# Side-chain changes in a minibinder against a transcriptional repressor

The surface covered by the binder lay on several helices of a transcriptional repressor and on the loops beside them. Methionine, alanine and valine made it largely nonpolar, with threonine, arginine and glutamate adding polar and charged groups. The binder was a minibinder of 90 residues. All structures and binding outcomes described here were predicted by computation, and none was measured.

Target sequence: MSTTTTGEEPMAQAAARLRTSGMRVTAQRMAMLMAISESAGHLDADALRERAQRVTGSLSLQAAYNVLRALTDAGLVRCTQIPGHPARYETDHHDNHHHFVCRRCGAIRDVECTVGAAPCLEAHLPAEYDIQEAAVTFWGLCPDCRAATPAS

Starting binder sequence: GPYDFEIELEADDGVRVIARQADGVAELDIEGDGSAALTFKRLSNYWFLRRARKARAERVILRFRHDGRTTTQEIARGEIDAEIEAIRSQ

Co-folded model of the target and the binder:
């Protein structure tokens, strides 16, 4: 495909993603998608709410959760549950995506897949199944929490 | 030039947004009524100013047609950062 797409612009891209998913294009959904795409990390709902409300003027925490749930259900956002910590959200690219999560502080970071194509793991399933991605979560202690652990 | 572009999108409640840049001039036109249009204006202005800053636009023109009135704001390149911060600090 040799066409130049105007959909590279963040606002146009967010609107197109909402419409392709059959969702109404609203300012709150737009603001939330753009806040997620601009973040370098995996933010929780309150941090995303704060970023989005800077451009919507106001956004309650309940409204933020409702928007995030709708975006997650539509496959535009991925939610990572972290026991004992708030859930984290990121843009869902439907690719292999692995995380390291610190059990103590909830710090999360991306882990690169050693195989550059999805799925990066082999699974024993009948050939009729179309495996499109693999996601692995690694649990442990981040460097800061490890350094804070008393000598054993 | 390399930063030229034009997009048009329609949001719910009939809000229309046209964003374009050519020859160093970035223009954002928003049309809509009611409170949804006000929220889209804030969102669109914030995004567009940041985009125009990255593209080093010489002038930014923000037009908003709302409830039968049109307002126009012109922003020179040296003023773009201040306008972005004004939106963020509201």
């Amino acid at each position: 495909m040799s066409t130049t797409t105007t959909g590279e612009e963040p606002m146009a891209q967010a609107a197109a993603r909402l419409r392709t998913s059959g969702m109404r294009v609203t300012a709150q959904r737009m603001a939330m998608l753009m806040a997620i795409s601009e973040s370098a990390g995996h933010l929780d709902a309150d941090a995303l709410r704060e970023r989005a409300q800077r451009v919507t003027g106001s956004l309650s925490l309940q409204a933020a959760y409702n928007v995030l749930r709708a975006l997650t259900d539509a496959g535009l956002v991925r939610c990572t549950q972290i026991p004992g910590h708030p859930a984290r959200y990121e843009t869902d690219h439907h690719d292999n995506h692995h995380h390291f999560v610190c059990r103590r502080c909830g710090a999360i970071r991306d882990v690169e897949c050693t195989v550059g194509a999805a799925p990066c793991l082999e699974a024993h399933l009948p050939a009729e199944y179309d495996i499109q991605e693999a996601a692995v979560t690694f649990w442990g202690l981040c460097p800061d929490c490890r350094a804070a652990t008393p000598a054993s | 030039g390399p930063y030229d572009f034009e997009i048009e999108l329609e949001a719910d409640d009939g809000v229309r947004v046209i964003a374009r840049q050519a020859d160093g001039v970035a223009e954002l036109d928003i049309e809509g009524d009611g409170s949804a249009a006000l929220t889209f204006k804030r969102l669109s202005n914030y995004w567009f100013l940041r985009r125009a800053r990255k593209a080093r636009a010489e002038r930014v023109i923000l037009r908003f047609r709302h409830d039968g009135r049109t307002t126009t704001q012109e922003i020179a390149r040296g003023e773009i950062d201040a306008e972005i911060e004004a939106i963020r600090s509201q």

Each variant was made from the template, meaning the best design up to that point, and was compared with it. A mutation was carried forward only where stated.

## The first helix and the loop after the first strand

The variant changing binder Leu43 to Asn was predicted to bind far worse than the template. From the first helix, the leucine had rested against target Met30, Ala31 and Val55. The variant could not be placed reliably on the target, so its contacts were unknown. Asparagine is close to leucine in size, but its polar amide was probably costly to bury among nonpolar side chains.

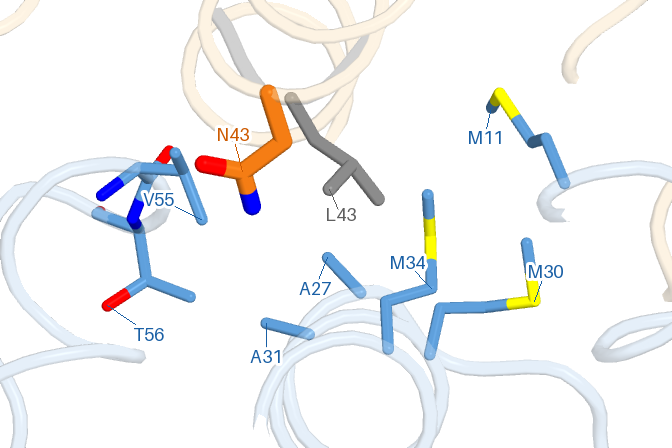
Binder Leu43 to Asn, laid onto the template pose near target Met30, Ala31 and Val55, with the old side chain gray, the new one orange and target residues blue. These views use one predicted model apiece and draw its polar contacts as dashes; the text follows the consensus of the predictions, so the two can differ.

With binder Phe40 changed to Ile, the modelled grip on the target was much looser. The ring had lain against target Val25, Thr26, Ala27 and Met30, and no dependable complex emerged without it. Isoleucine is also hydrophobic, which suggested that this site needed the reach or flat face of a ring.

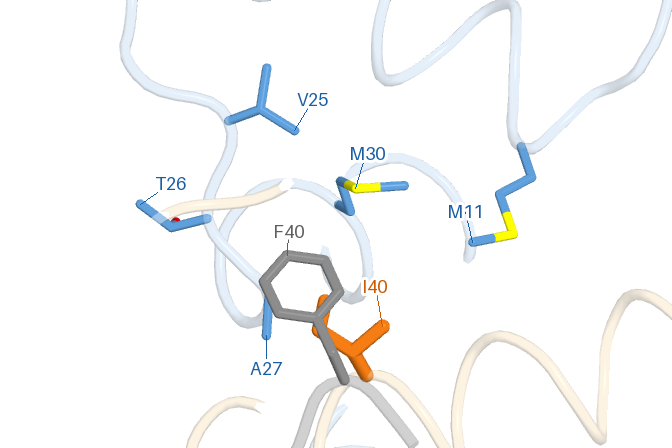
Binder Phe40 to Ile, with target Met11, Val25, Thr26, Ala27 and Met30.

Under the binder mutation Asp12 to Pro, predicted binding was far worse. This loop aspartate had leaned on target Arg24 and formed a salt bridge with it, while its backbone hydrogen-bonded to that of target Val25. The variant's binding mode was uncertain. Proline lacks both the charge and a backbone amide hydrogen, and it restricts loop shape, so several causes were plausible.

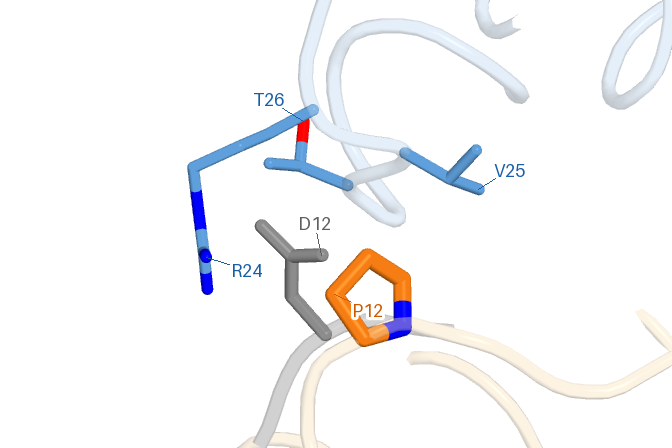
Binder Asp12 to Pro, with target Arg24, Val25 and Thr26.

Changing binder Phe40 to Trp strengthened the predicted association, and this variant became the template. The indole kept the contacts with target Val25, Thr26, Ala27 and Met30 and also reached Met11, probably filling the site more completely. Binder Asp12 lost its salt bridge but gained hydrogen bonds to target Arg24 and Val25. Binder Leu9 and Leu43 lost contact with target Met11 and Met30, respectively.

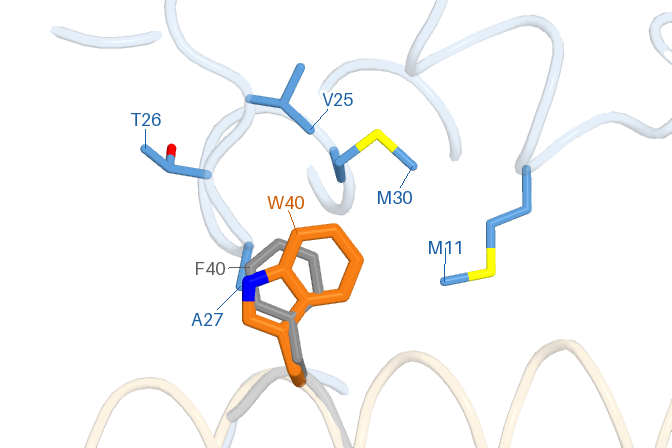
Binder Phe40 to Trp, with target Met11, Val25, Thr26, Ala27 and Met30.

## The amino terminus, first strand and first helix

The effect of binder Gly1 to Tyr was to reduce predicted binding. The glycine had only grazed target Met1, and the tyrosine found no lasting partner. The contacts did not explain the loss.

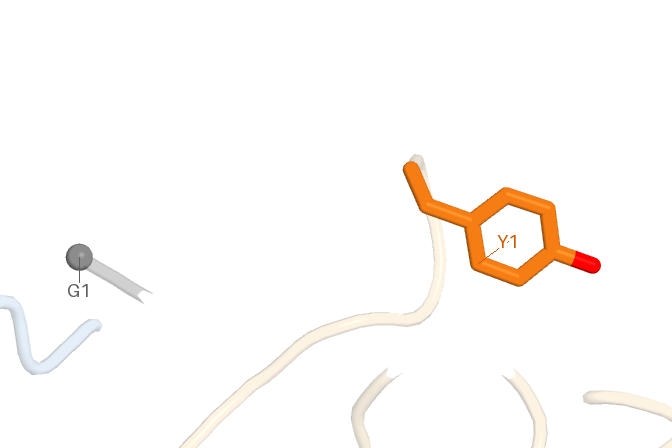
Binder Gly1 to Tyr, with the template laid onto the variant's pose and no target residue near enough to draw.

The binder Ile7 to Thr variant was inferior to the template in computed binding. On the first strand, isoleucine had sat against target Glu9 and Ala12, which threonine scarcely reached. Binder Leu9 regained target Met11, and binder Asp12 traded a hydrogen bond to target Arg24 for a salt bridge with target Arg19. Threonine suits a strand, so its smaller nonpolar surface was the likelier cause.

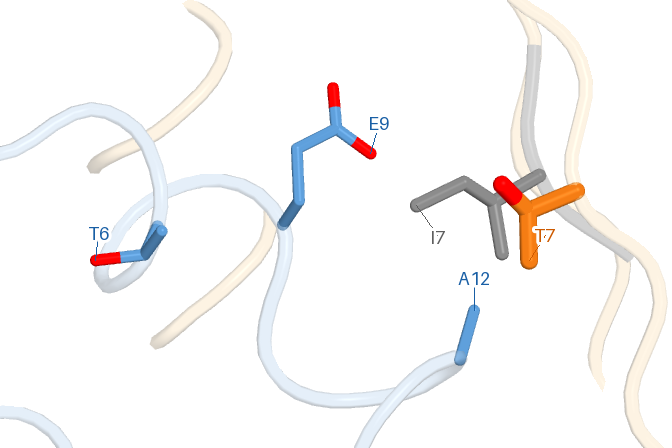
Binder Ile7 to Thr, with target Thr6, Glu9 and Ala12.

Once binder Tyr46 was changed to Met, the design was expected to hold the target about as tightly as the template. Both side chains reached from the first helix to target Val55, so a flexible nonpolar chain apparently served as well as the ring. The template kept tyrosine.

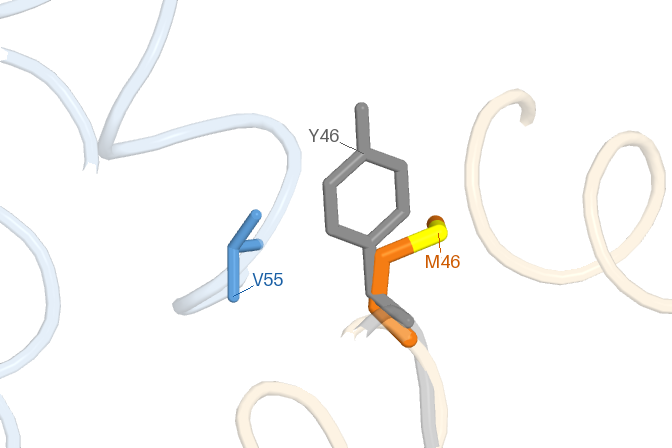
Binder Tyr46 to Met, with target Val55.

With binder Phe5 mutated to Gln, modelled binding was worse. In the template this strand residue lay against target Glu9, whereas glutamine made no persistent contact. Binder Asp12 also lost its backbone hydrogen bond to target Arg24. The ring may have offered a packing surface that a flexible polar side chain could not.

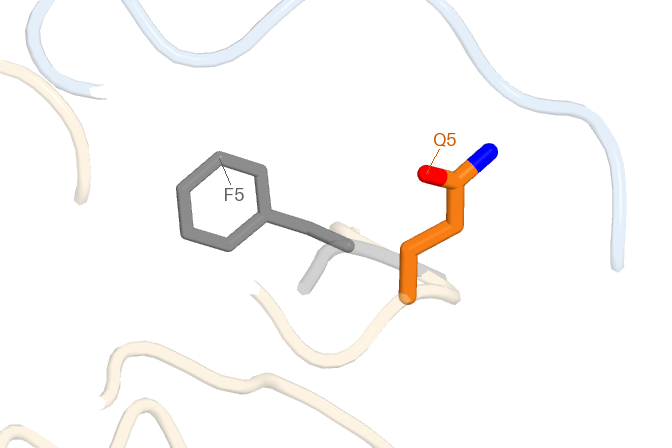
Binder Phe5 to Gln, with the template laid onto the variant's pose and no target residue near enough to draw.

Relative to the template, binder Leu9 to Glu greatly weakened the predicted association. The leucine, also on the first strand, had contacted target Ala15, and the variant had no trustworthy bound arrangement. A carboxylate facing that alanine would probably have shed water with little compensation.

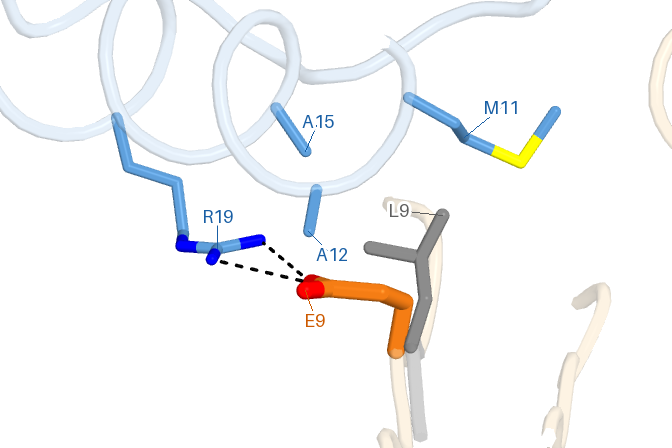
Binder Leu9 to Glu, with target Met11, Ala12, Ala15 and Arg19.

Mutating binder Ser44 to Trp sharply reduced computed binding. This first-helix serine had only brushed target Met11, while tryptophan packed against it. The added contact did not account for the loss, although the bulky ring may have crowded a space flanked by binder Trp40 and Trp47.

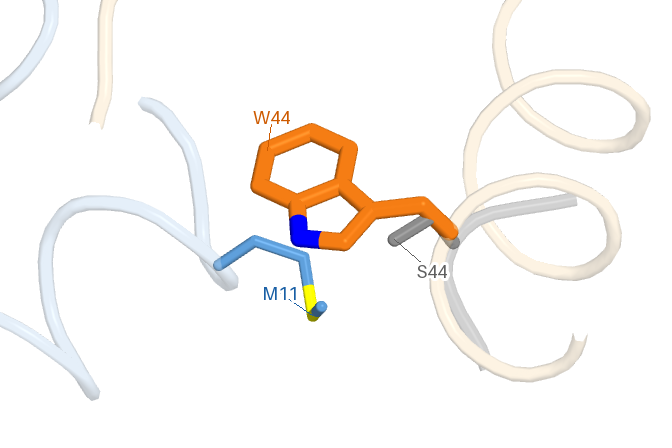
Binder Ser44 to Trp, with target Met11.

Set against the template, the binder Thr39 to Gly variant showed poorer predicted binding. Threonine had fitted against target Ala27 and Thr56, but glycine made only glancing contact with these and target Val55. Binder Leu43 also lost target Ala27. Both the missing side chain and glycine's tendency to destabilize a helix could have contributed.

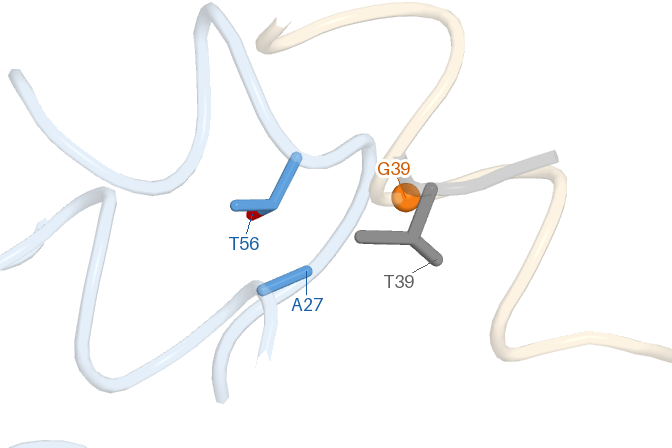
Binder Thr39 to Gly, with target Ala27 and Thr56.

After binder Glu6 was changed to Ser, the modelled grip was about as tight as before. The strand glutamate had skimmed target Thr3, Thr4 and Thr6, and serine had no regular partner. Elsewhere, binder Leu9 met target Met11, and binder Asp13 gained contact with target Thr26 and a hydrogen bond to the backbone of target Ala27. These additions brought no net advantage.

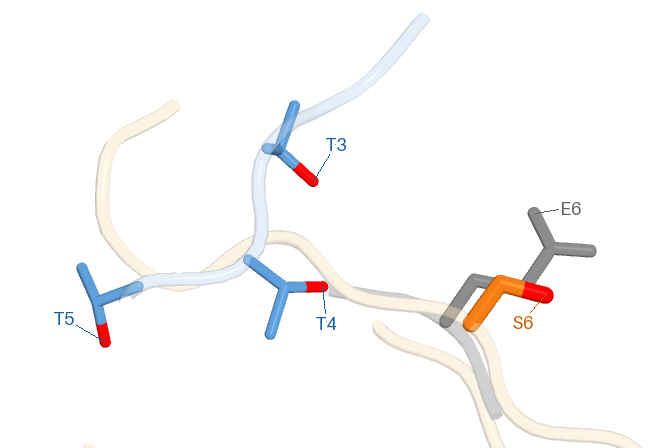
Binder Glu6 to Ser, with target Thr3, Thr4 and Thr5.

Under binder Tyr3 to Asp, predicted binding was essentially unaffected. The loop tyrosine had made marginal contact with target Thr3, and aspartate made none that lasted. The position probably lay too far toward the edge for this change in size and charge to matter.

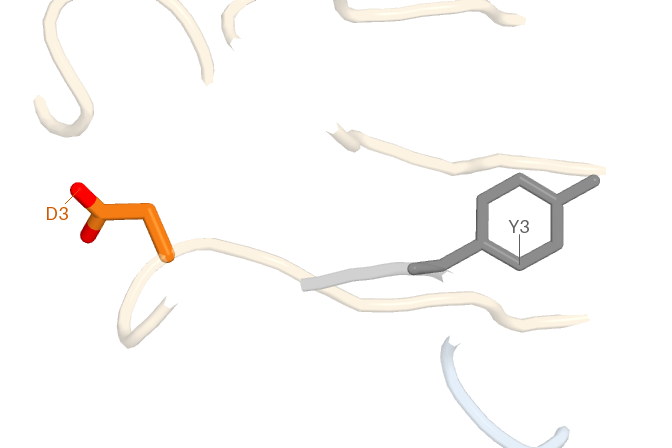
Binder Tyr3 to Asp, with the template laid onto the variant's pose and no target residue near enough to draw.

## The aromatic and aliphatic contact face

Changing binder Trp40 to Ser severely weakened the computed association. The indole had spanned target Met11, Val25, Thr26, Ala27 and Met30, and the variant could not be positioned with any certainty. A small polar side chain presumably left that surface uncovered. Together with the isoleucine result, this pointed to a need for a large aromatic ring.

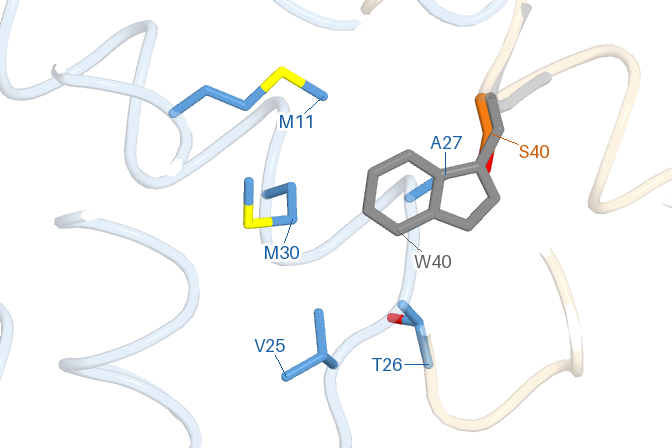
Binder Trp40 to Ser, laid onto the template pose, with target Met11, Val25, Thr26, Ala27 and Met30.

The binder Trp47 to Tyr mutation improved predicted binding and joined Trp40 in the template. Tyrosine preserved this first-helix position's contacts with target Met11 and Met34 and added one with target Glu38. A smaller ring with a polar tip may have suited the boundary between the methionines and the charged glutamate.

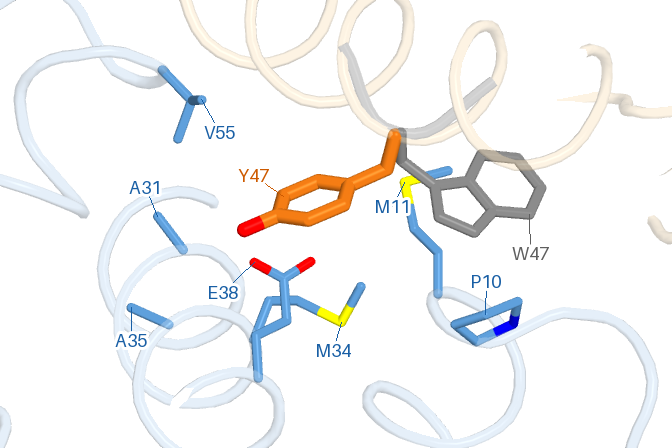
Binder Trp47 to Tyr, with target residues including Met11, Met34 and Glu38.

The binder Phe5 to Tyr variant was indistinguishable from the new template in modelled binding. By this stage the phenylalanine only grazed target Thr5, and tyrosine touched target Thr4 and Glu9 just as lightly. Binder Ile7 gained contact with target Thr6, while binder Tyr47 lost target Glu38. Given the glutamine result, the position seemed to prefer a ring, with or without a hydroxyl.

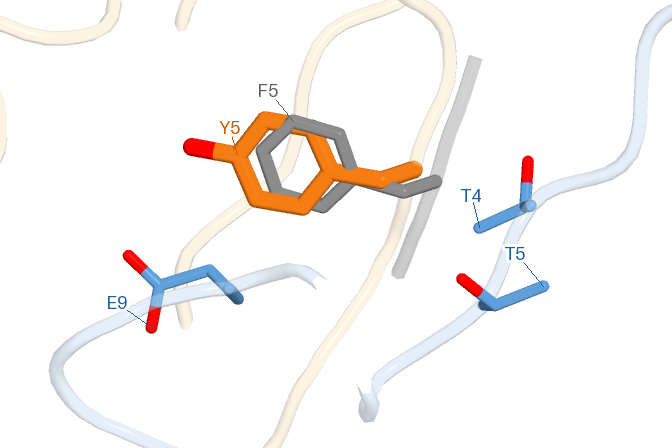
Binder Phe5 to Tyr, with target Thr4, Thr5 and Glu9.

With Leu43 changed to Lys, the binder was expected to hold the target far more loosely. In this template the leucine nestled against target Ala27, Ala31 and Val55, with a backbone hydrogen bond to Val55. No reliable complex was obtained with lysine. As with asparagine, the likely problem was a water-seeking group in a nonpolar site.

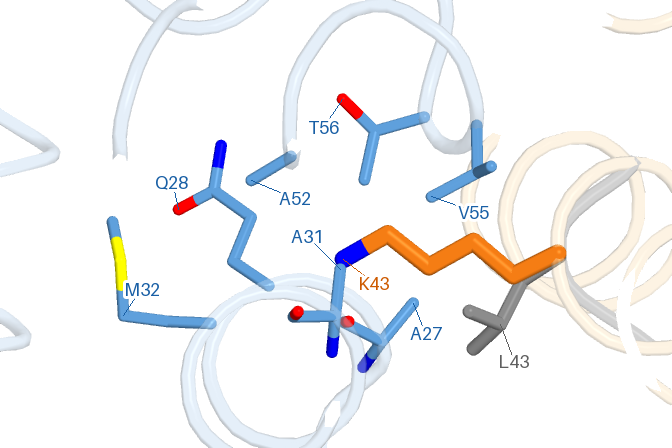
Binder Leu43 to Lys, laid onto the template pose, with target residues including Ala27, Ala31 and Val55.

## The second helix

Under binder Arg88 to Leu, predicted binding was better, and the mutation was kept. The arginine had placed its positive charge near target Arg54, whereas leucine packed against that residue. The gain could have come from relieving repulsion, from contact with the aliphatic part of the target arginine, or from both.

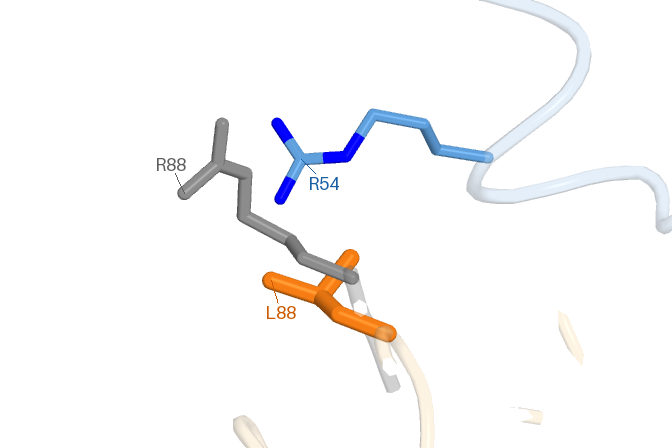
Binder Arg88 to Leu, with target Arg54.

## The whole interface

The best design of the series combined Phe40 to Trp, Trp47 to Tyr and Arg88 to Leu. It was predicted to bind far better than the starting design, and its interface was modelled with confidence.

Final binder sequence: GPYDFEIELEADDGVRVIARQADGVAELDIEGDGSAALTWKRLSNYYFLRRARKARAERVILRFRHDGRTTTQEIARGEIDAEIEAILSQ

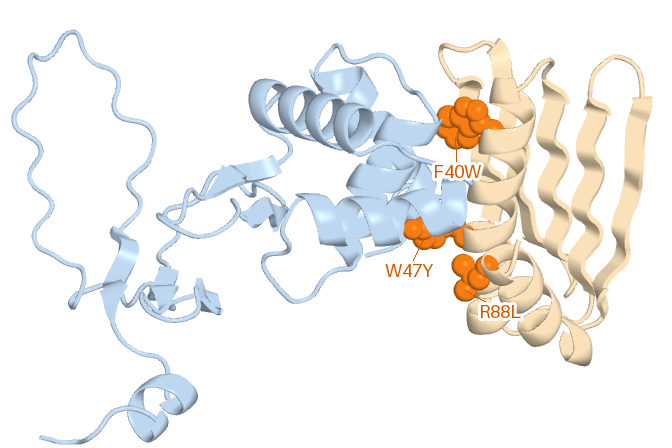
The final complex, with the target pale blue, the binder pale orange and binder Trp40, Tyr47 and Leu88 as orange spheres.

The predictions favored an interface built on the binder's first helix. It did best with a large aromatic ring at position 40 against target Val25, Thr26, Ala27 and Met30, leucine at 43 against target Ala27, Ala31 and Val55, and tyrosine at 47 beside target Met11, Met34 and Glu38. Threonine was preferred to glycine at 39, and position 46 accepted tyrosine or methionine. Binder Arg42 hydrogen-bonded to the backbone of target Arg54, and binder Arg50 formed a salt bridge with target Glu38, although neither was varied.

Outside that helix, the predictions favored a ring at binder position 5, nonpolar side chains at 7 and 9, aspartate at 12 with its backbone paired to target Val25, and leucine at 88. They argued against polar or charged groups at 9 and 43, a smaller side chain at 40, proline at 12, a bulky ring at 1 or 44, and a positive charge at 88 facing target Arg54.